Q: What are the two sequences?

A: The target, a retroviral aspartyl protease from a Nitrospirota bacterium: MSTFTTRIRVSYPARPSASREIELVVDTGATLTKLPSELLADLGITPTSKKQMVLADSSIITREAGHAWIAIDGTADLVPVSFGARGEPPLLGATALEILGFVVDPIDQKLVPRPLRDK

The starting design, a 65-residue minibinder: NNEDEELEGLSEEEWLKMMQKSVERMLRRLRRGELPLRSEEQRRELIEMEEDFLKEVKKELKKLQ

Predicted complex (target, then binder):
Amino acid sequence: MSTFTTRIRVSYPARPSASREIELVVDTGATLTKLPSELLADLGITPTSKKQMVLADSSIITREAGHAWIAIDGTADLVPVSFGARGEPPLLGATALEILGFVVDPIDQKLVPRPLRDK
Amino acid sequence: NNEDEELEGLSEEEWLKMMQKSVERMLRRLRRGELPLRSEEQRRELIEMEEDFLKEVKKELKKLQ
């Protein structure tokens, strides 16, 4: 059983001093990071697109998406996020980990920095 | 300090420039297939999303310059 949480800082890109910290489950099976819609709205982050999501049972839903500035341990970058409905647990997804340069250590249940593949 | 690890203390213009740089880097990675995506359609949808967002960032940056 390797479910763990981590703490991230979320901000609106143009207003870095207005940030929120949130603790969320790290889920490498989720493509996009999912953040509470209320948290994103409080930060002034509005959706810029809608994305169809394929759920585990092969059903398809439509979900709003946008961008948030996400920081972990002094590493920060712009991350595409989906807007989670009320009551849905927030998740830190695979693209956020790749963008920020982290991998999961499942034994120690933590994020470990990894150099980005980019020149 | 030598590390640019946080955004506190940056002007709005510096923030927008960092966002522009981040989106451009993400677009390069998406076009090269370097992000963990499940399908080519998903990659194309994200590229379109990021291109549209880049236009918005550039527009906001012009308002400050």
């Amino acid at each position: 059983m390797s479910t763990f949480t981590t703490r991230i800082r979320v901000s609106y890109p143009a207003r870095p001093s207005a940030s929120r910290e949130i603790e969320l489950v790290v889920d490498t099976g989720a493509t996009l990071t999912k953040l509470p819609s209320e948290l994103l709205a409080d930060l002034g982050i509005t959706p810029t697109s809608k994305k169809q999501m394929v759920l585990a049972d092969s059903s398809i839903i439509t979900r709003e998406a946008g961008h948030a500035w996400i920081a972990i341990d002094g590493t920060a970058d712009l991350v595409p996020v989906s807007f989670g409905a009320r009551g849905e647990p927030p998740l830190l997804g695979a693209t956020a980990l790749e963008i920020l340069g982290f991998v999961v250590d499942p034994i120690d249940q933590k994020l470990v920095p990894r150099p980005l593949r980019d020149k | 300090n030598n590390e640019d690890e946080e955004l506190e203390g940056l002007s709005e213009e510096e923030w927008l420039k960092m966002m522009q740089k981040s989106v451009e880097r993400m677009l390069r990675r998406l076009r090269r297939g370097e992000l963990p995506l499940r399908s080519e359609e998903q990659r194309r949808e994200l590229i379109e999303m990021e291109e549209d967002f880049l236009k918005e960032v550039k527009k906001e940056l012009k308002k400050l310059q």

Q: Where does the binder sit?

A: Its second and third helices cover target strand residues including H67, D77 and L78, while the loop between them lies by the target's helical E98. All structures and binding outcomes here are computed, and none is measured.

Q: What do binder mutations E34L in the loop and E45Y and F53Y in helix 3 do?

A: Predicted affinity is essentially unchanged. L34 stays peripheral, Y45 leans on target K51, and Y53 meets target H67 and L78 as phenylalanine did. Binder R29 loses its salt bridge, perhaps offsetting any gain. The starting sequence remains the working design.

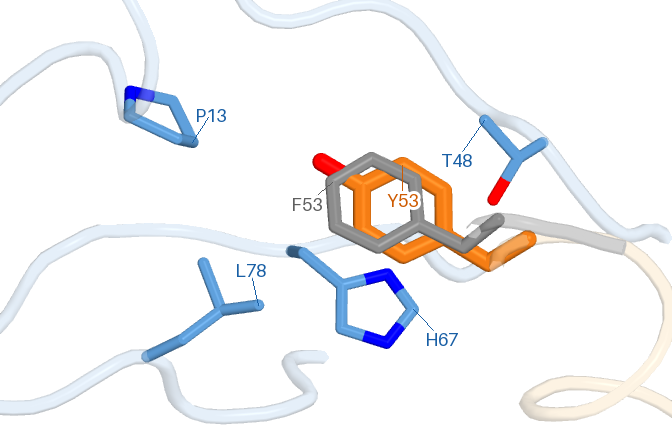
F53Y near target H67 and L78, with the old side chain gray, the new orange and target residues blue. Each close-up shows one of several predicted models, with close polar atoms joined by dashes; a bond that most other predictions lack is treated as absent in the text.

Q: What about V23W in helix 2 with F53L?

A: Predicted affinity is far lower, and the pair is dropped. V23 only grazed target L78, while F53 rested on H67 and L78. Crowding by tryptophan or loss of the phenyl ring could matter, but the variant cannot be placed reliably.

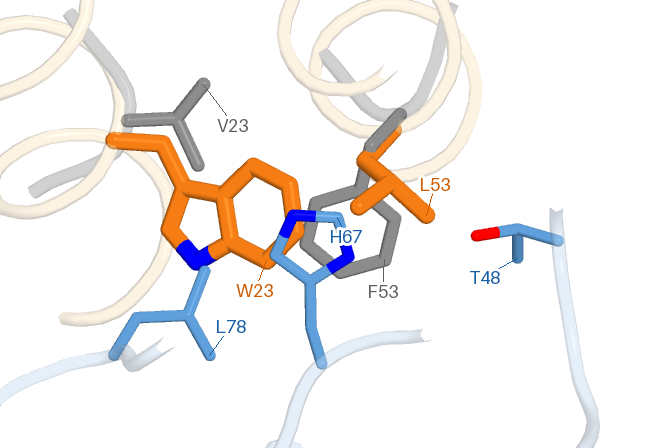
F53L and V23W, overlaid on the earlier pose, near target T48, H67 and L78.

Q: And R29K in helix 2 with E45Q?

A: Predicted affinity increases, making this the working design. K29 gives up arginine's salt bridge and hydrogen bond to target E98, but Q45, replacing a marginal glutamate, hydrogen-bonds to target Q52's backbone. Binder Q42 also reaches target T31. Neither mutation can be credited alone.

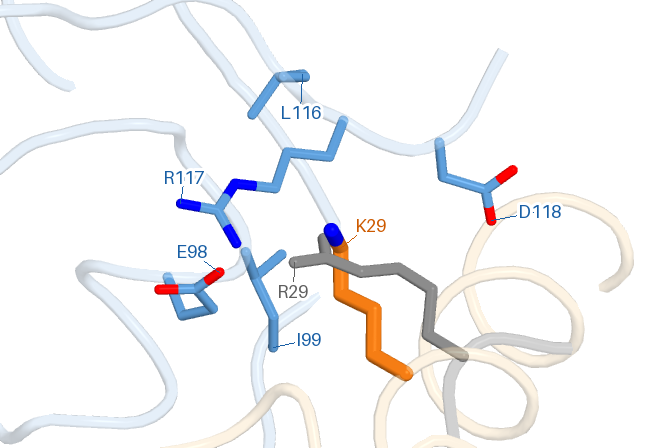
R29K near target E98, I99 and D118.

Q: How do V23I and R25Q, both in helix 2, fare?

A: They are expected to reduce affinity and are not kept. Neither new residue holds a contact, and the binder shifts. Losing R25's salt bridge to target D77 is a plausible cause, since glutamine is uncharged.

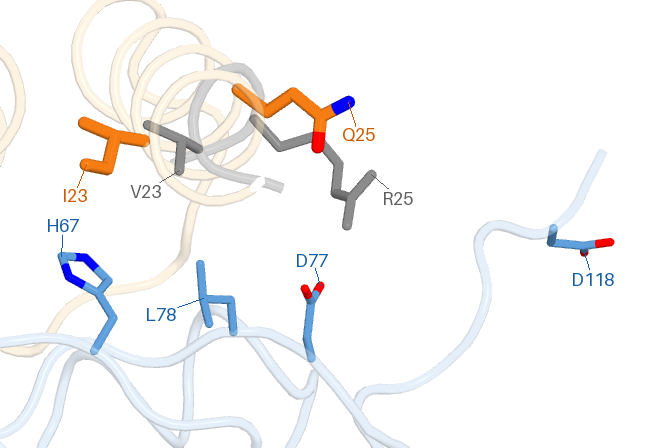
V23I and R25Q near target D77 and L78.

Q: What follows from M26H in helix 2 and M49I in helix 3?

A: Predicted affinity is higher, and both join the working design. H26 keeps target I99 and I49 keeps A65, while both lose methionine's contact with P80. Binder L46 now meets P80, and binder D52 hydrogen-bonds to target S49, suggesting that helix 3 settles differently.

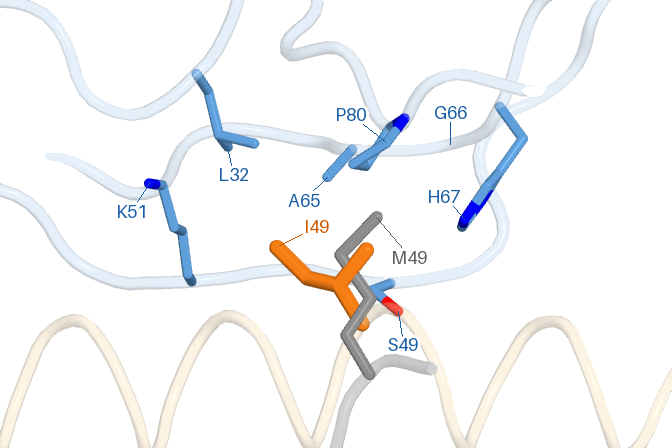
M49I near target K51, A65 and P80.

Q: What about W15F in helix 2 with I49N?

A: Predicted affinity decreases sharply, so both are discarded. F15 retains tryptophan's contacts with target P13, A14 and W69. N49 trades nonpolar contact with target A65 for a hydrogen bond to S49, which binder D52 loses. Burying a polar amide may be the cost.

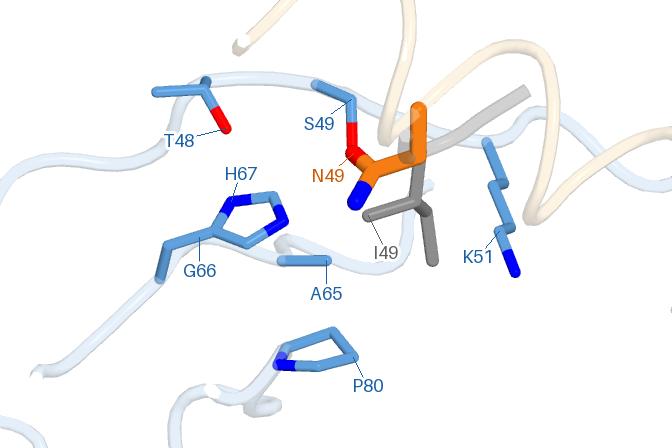
I49N near target S49 and A65.

Q: And E8M in helix 1 with W15R?

A: This pair is expected to enhance affinity and enters the working design. M8 meets target P16, where glutamate met S17. R15 leaves target W69 but hydrogen-bonds to P13's backbone, whose carbonyl suits a donor like arginine. Binder M19 also gains target Y12, and L46 gains T31 and L32.

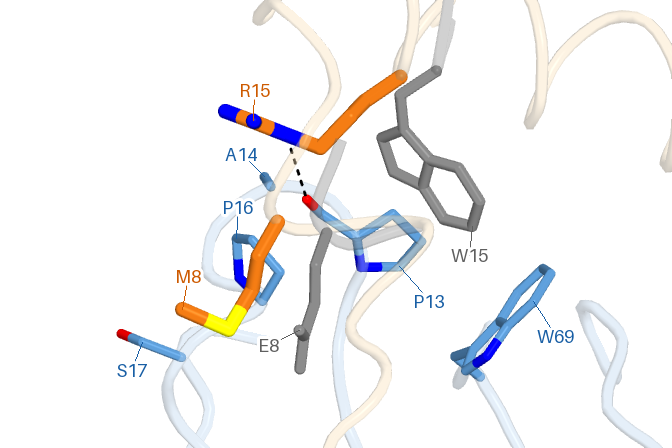
W15R and E8M near target P13, P16 and W69.

Q: What happens with D4L in helix 1, P36K in the loop and L46I in helix 3?

A: Predicted affinity increases, and the working design takes all three. L4 loses aspartate's hydrogen bond to target W69. K36 hydrogen-bonds through its backbone to target E98, plausibly using the amide hydrogen that proline lacks. I46 keeps target T31 and L32 and adds T95, which binder L37 also reaches.

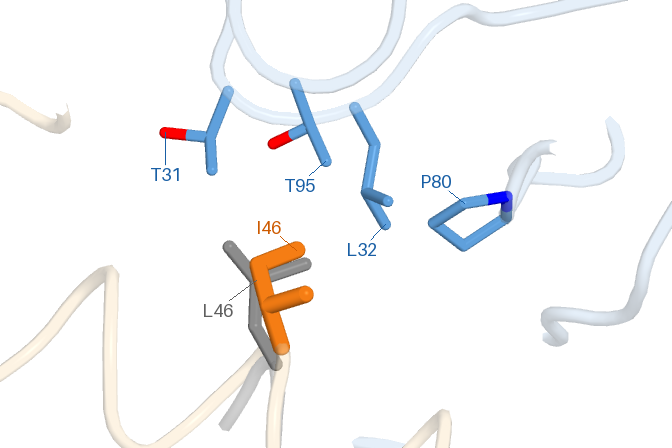
L46I near target T31, L32 and T95.

Q: How about S22R in helix 2 and Q45F?

A: Predicted affinity holds about level, so the working design stands. R22 forms a salt bridge with target D77, which serine only brushed, and F45 meets target L32 and K51, where glutamine had lost its hold. Binder H26 leaves target L78, possibly cancelling these gains.

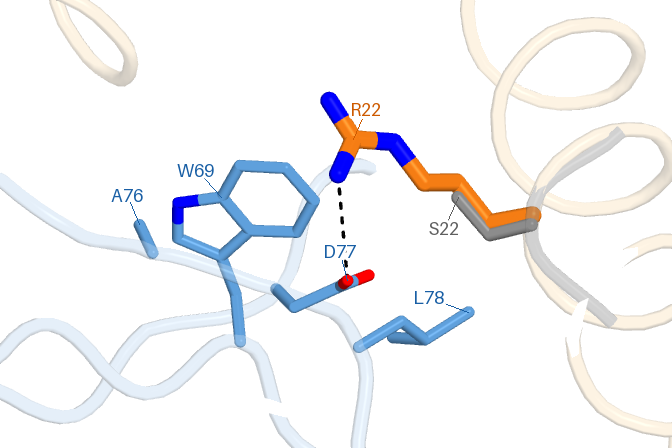
S22R near target W69 and D77.

Q: And L7I in helix 1 with L37M in the loop?

A: Predicted affinity hardly moves, and neither is adopted. I7 finds target P13 and W69 where leucine had no lasting partner, but M37 loosens the contact with target T95. This may be an even trade.

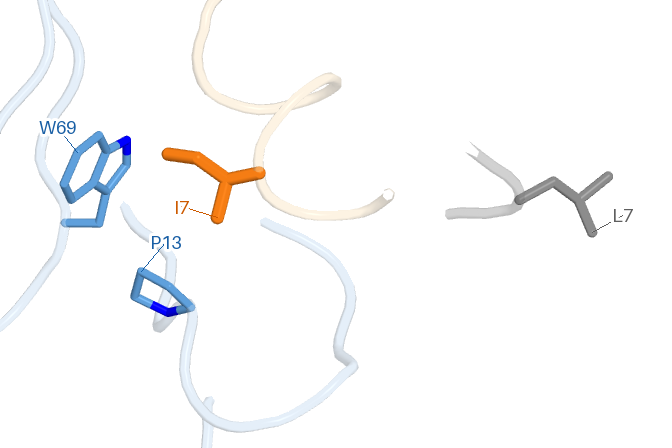
L7I near target P13 and W69, with the old binder overlaid on the new pose.

Q: What do E6K in helix 1 and I49M and E50Y in helix 3 do?

A: Predicted affinity is lower, and they are set aside. Position 6 stays off the interface. M49 swaps target A65 for P80. Y50 reaches target P80, I99 and L78's backbone, but loses glutamate's hydrogen bond to H67. Binder I46 leaves target T31 and L32, so the longer side chains may disturb helix 3.

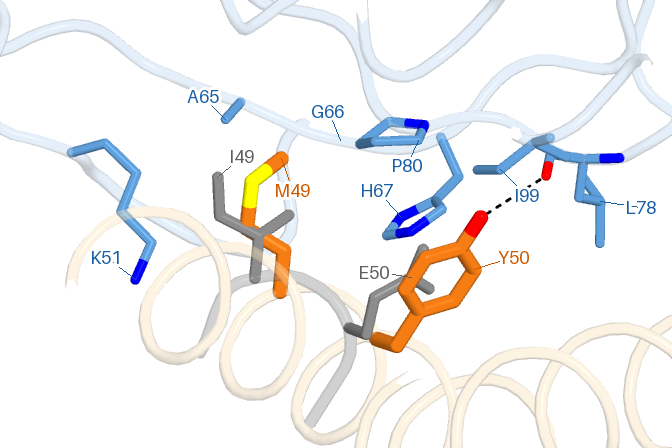
I49M and E50Y near target A65, H67, L78 and P80.

Q: What about M19V in helix 2, L35K in the loop and F53L?

A: They are expected to reduce affinity and are not retained. V19 keeps target P13 but loses Y12, A14 and L78, while L53 keeps H67 but loses T48 and L78. Both may be too small. K35 still touches target E98 but brings positive charge near R114.

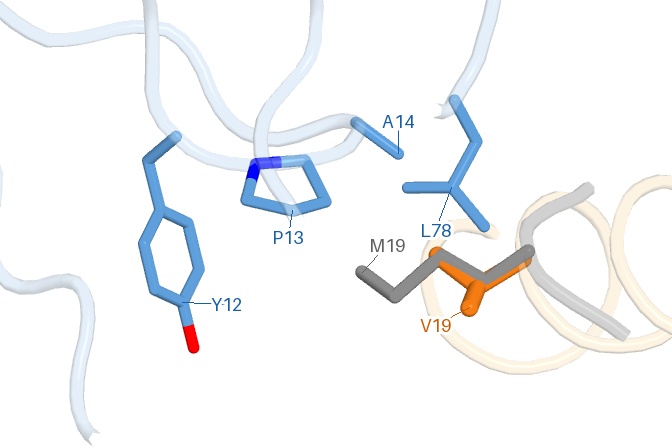
M19V near target Y12, P13, A14 and L78.

Q: And M19Y with H26V?

A: Predicted affinity decreases, leaving the working design as it is. Y19 gains target W69 and a hydrogen bond to P13's backbone, but loses Y12 and A14. In the working design, H26 hydrogen-bonds to target D77 and touches L78 and I99. Valine keeps only I99, which may explain the drop.

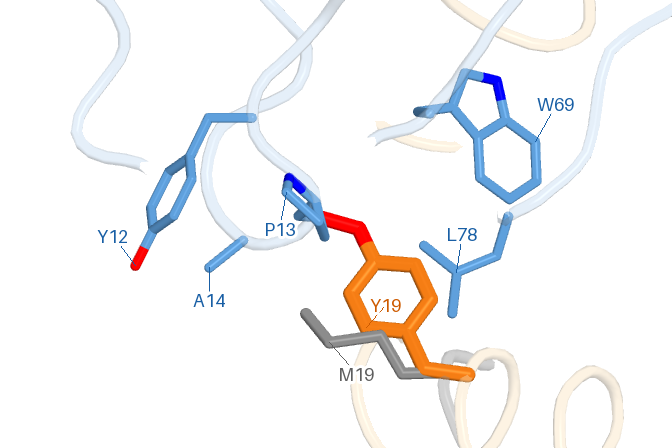
M19Y near target Y12, P13, W69 and L78.

Q: How do N2I in helix 1 and E48D in helix 3 compare?

A: Predicted affinity is about the same, and neither carries forward. Position 2 has no stable partner either way, and the shorter acid at 48 preserves the salt bridge to target K51.

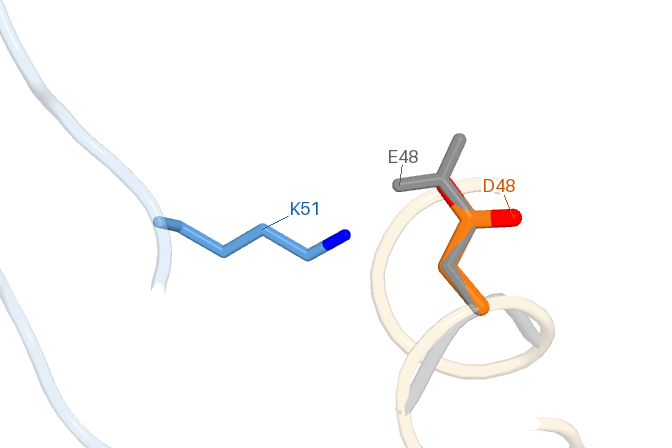
E48D near target K51.

Q: What about I46M with I49V?

A: Predicted affinity is lower, so both isoleucines stay. M46 keeps only target T95, losing T31 and L32, and V49 keeps only A65, losing L32 and K51. Isoleucine's branched bulk seems to fit this patch better.

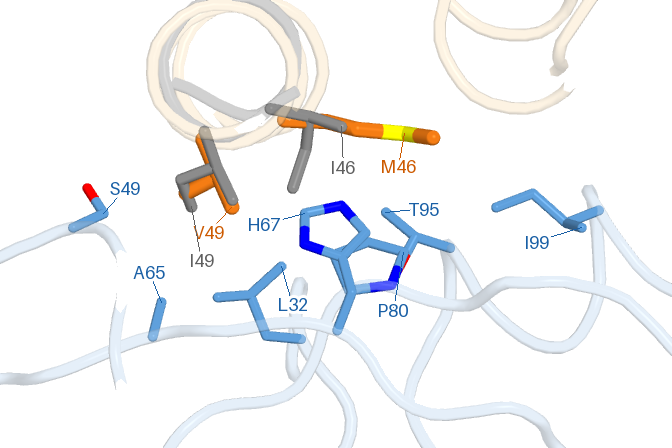
I49V and I46M near target L32, A65 and T95.

Q: And E5Y in helix 1 with H26I and L35K?

A: These are expected to reduce affinity and are left out. Position 5 remains uninvolved, and K35 adds a hydrogen bond to target E98's backbone. Like valine, I26 touches I99 but loses D77 and L78, again suggesting that histidine's polar ring matters.

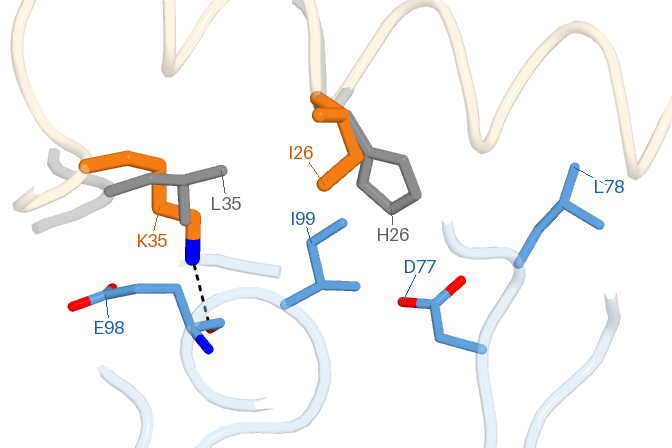
H26I and L35K near target D77, L78, E98 and I99.

Q: Which design is best overall?

A: The working design, with D4L, E8M, W15R, M26H, R29K, P36K, E45Q, L46I and M49I, whose predicted affinity is far higher than at the start and whose modelled interface is confident: NNELEELMGLSEEERLKMMQKSVERHLRKLRRGELKLRSEEQRRQIIEIEEDFLKEVKKELKKLQ

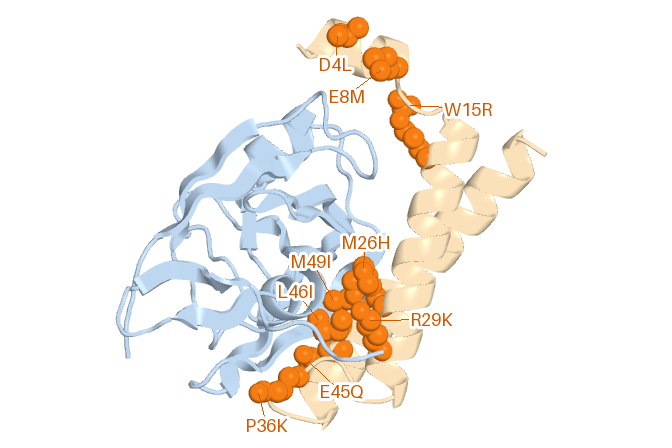
The final complex, with the target pale blue, the binder pale orange and mutated side chains as orange spheres.

Q: What does this target want from a binder?

A: The predictions favor nonpolar side chains of the right shape: binder M19 against target Y12, P13 and L78, an aromatic ring at 53 against H67 and L78, and isoleucines at 46 and 49 around L32, T95 and A65.

They also favor polar partners alongside these. Binder R25 and H26 engage target D77, acids at 48 and 52 pair with K51, and E50 hydrogen-bonds to H67. In the binder's loop, K36's backbone bonds to target E98, and R38 bonds to G29's backbone.

The changes to avoid are smaller residues at 19 or 53, asparagine at 49, loss of charge at 25, aliphatic replacements for H26, and possibly tryptophan at 23 or lysine at 35. Each appears only alongside other mutations, so its individual cost is inferred.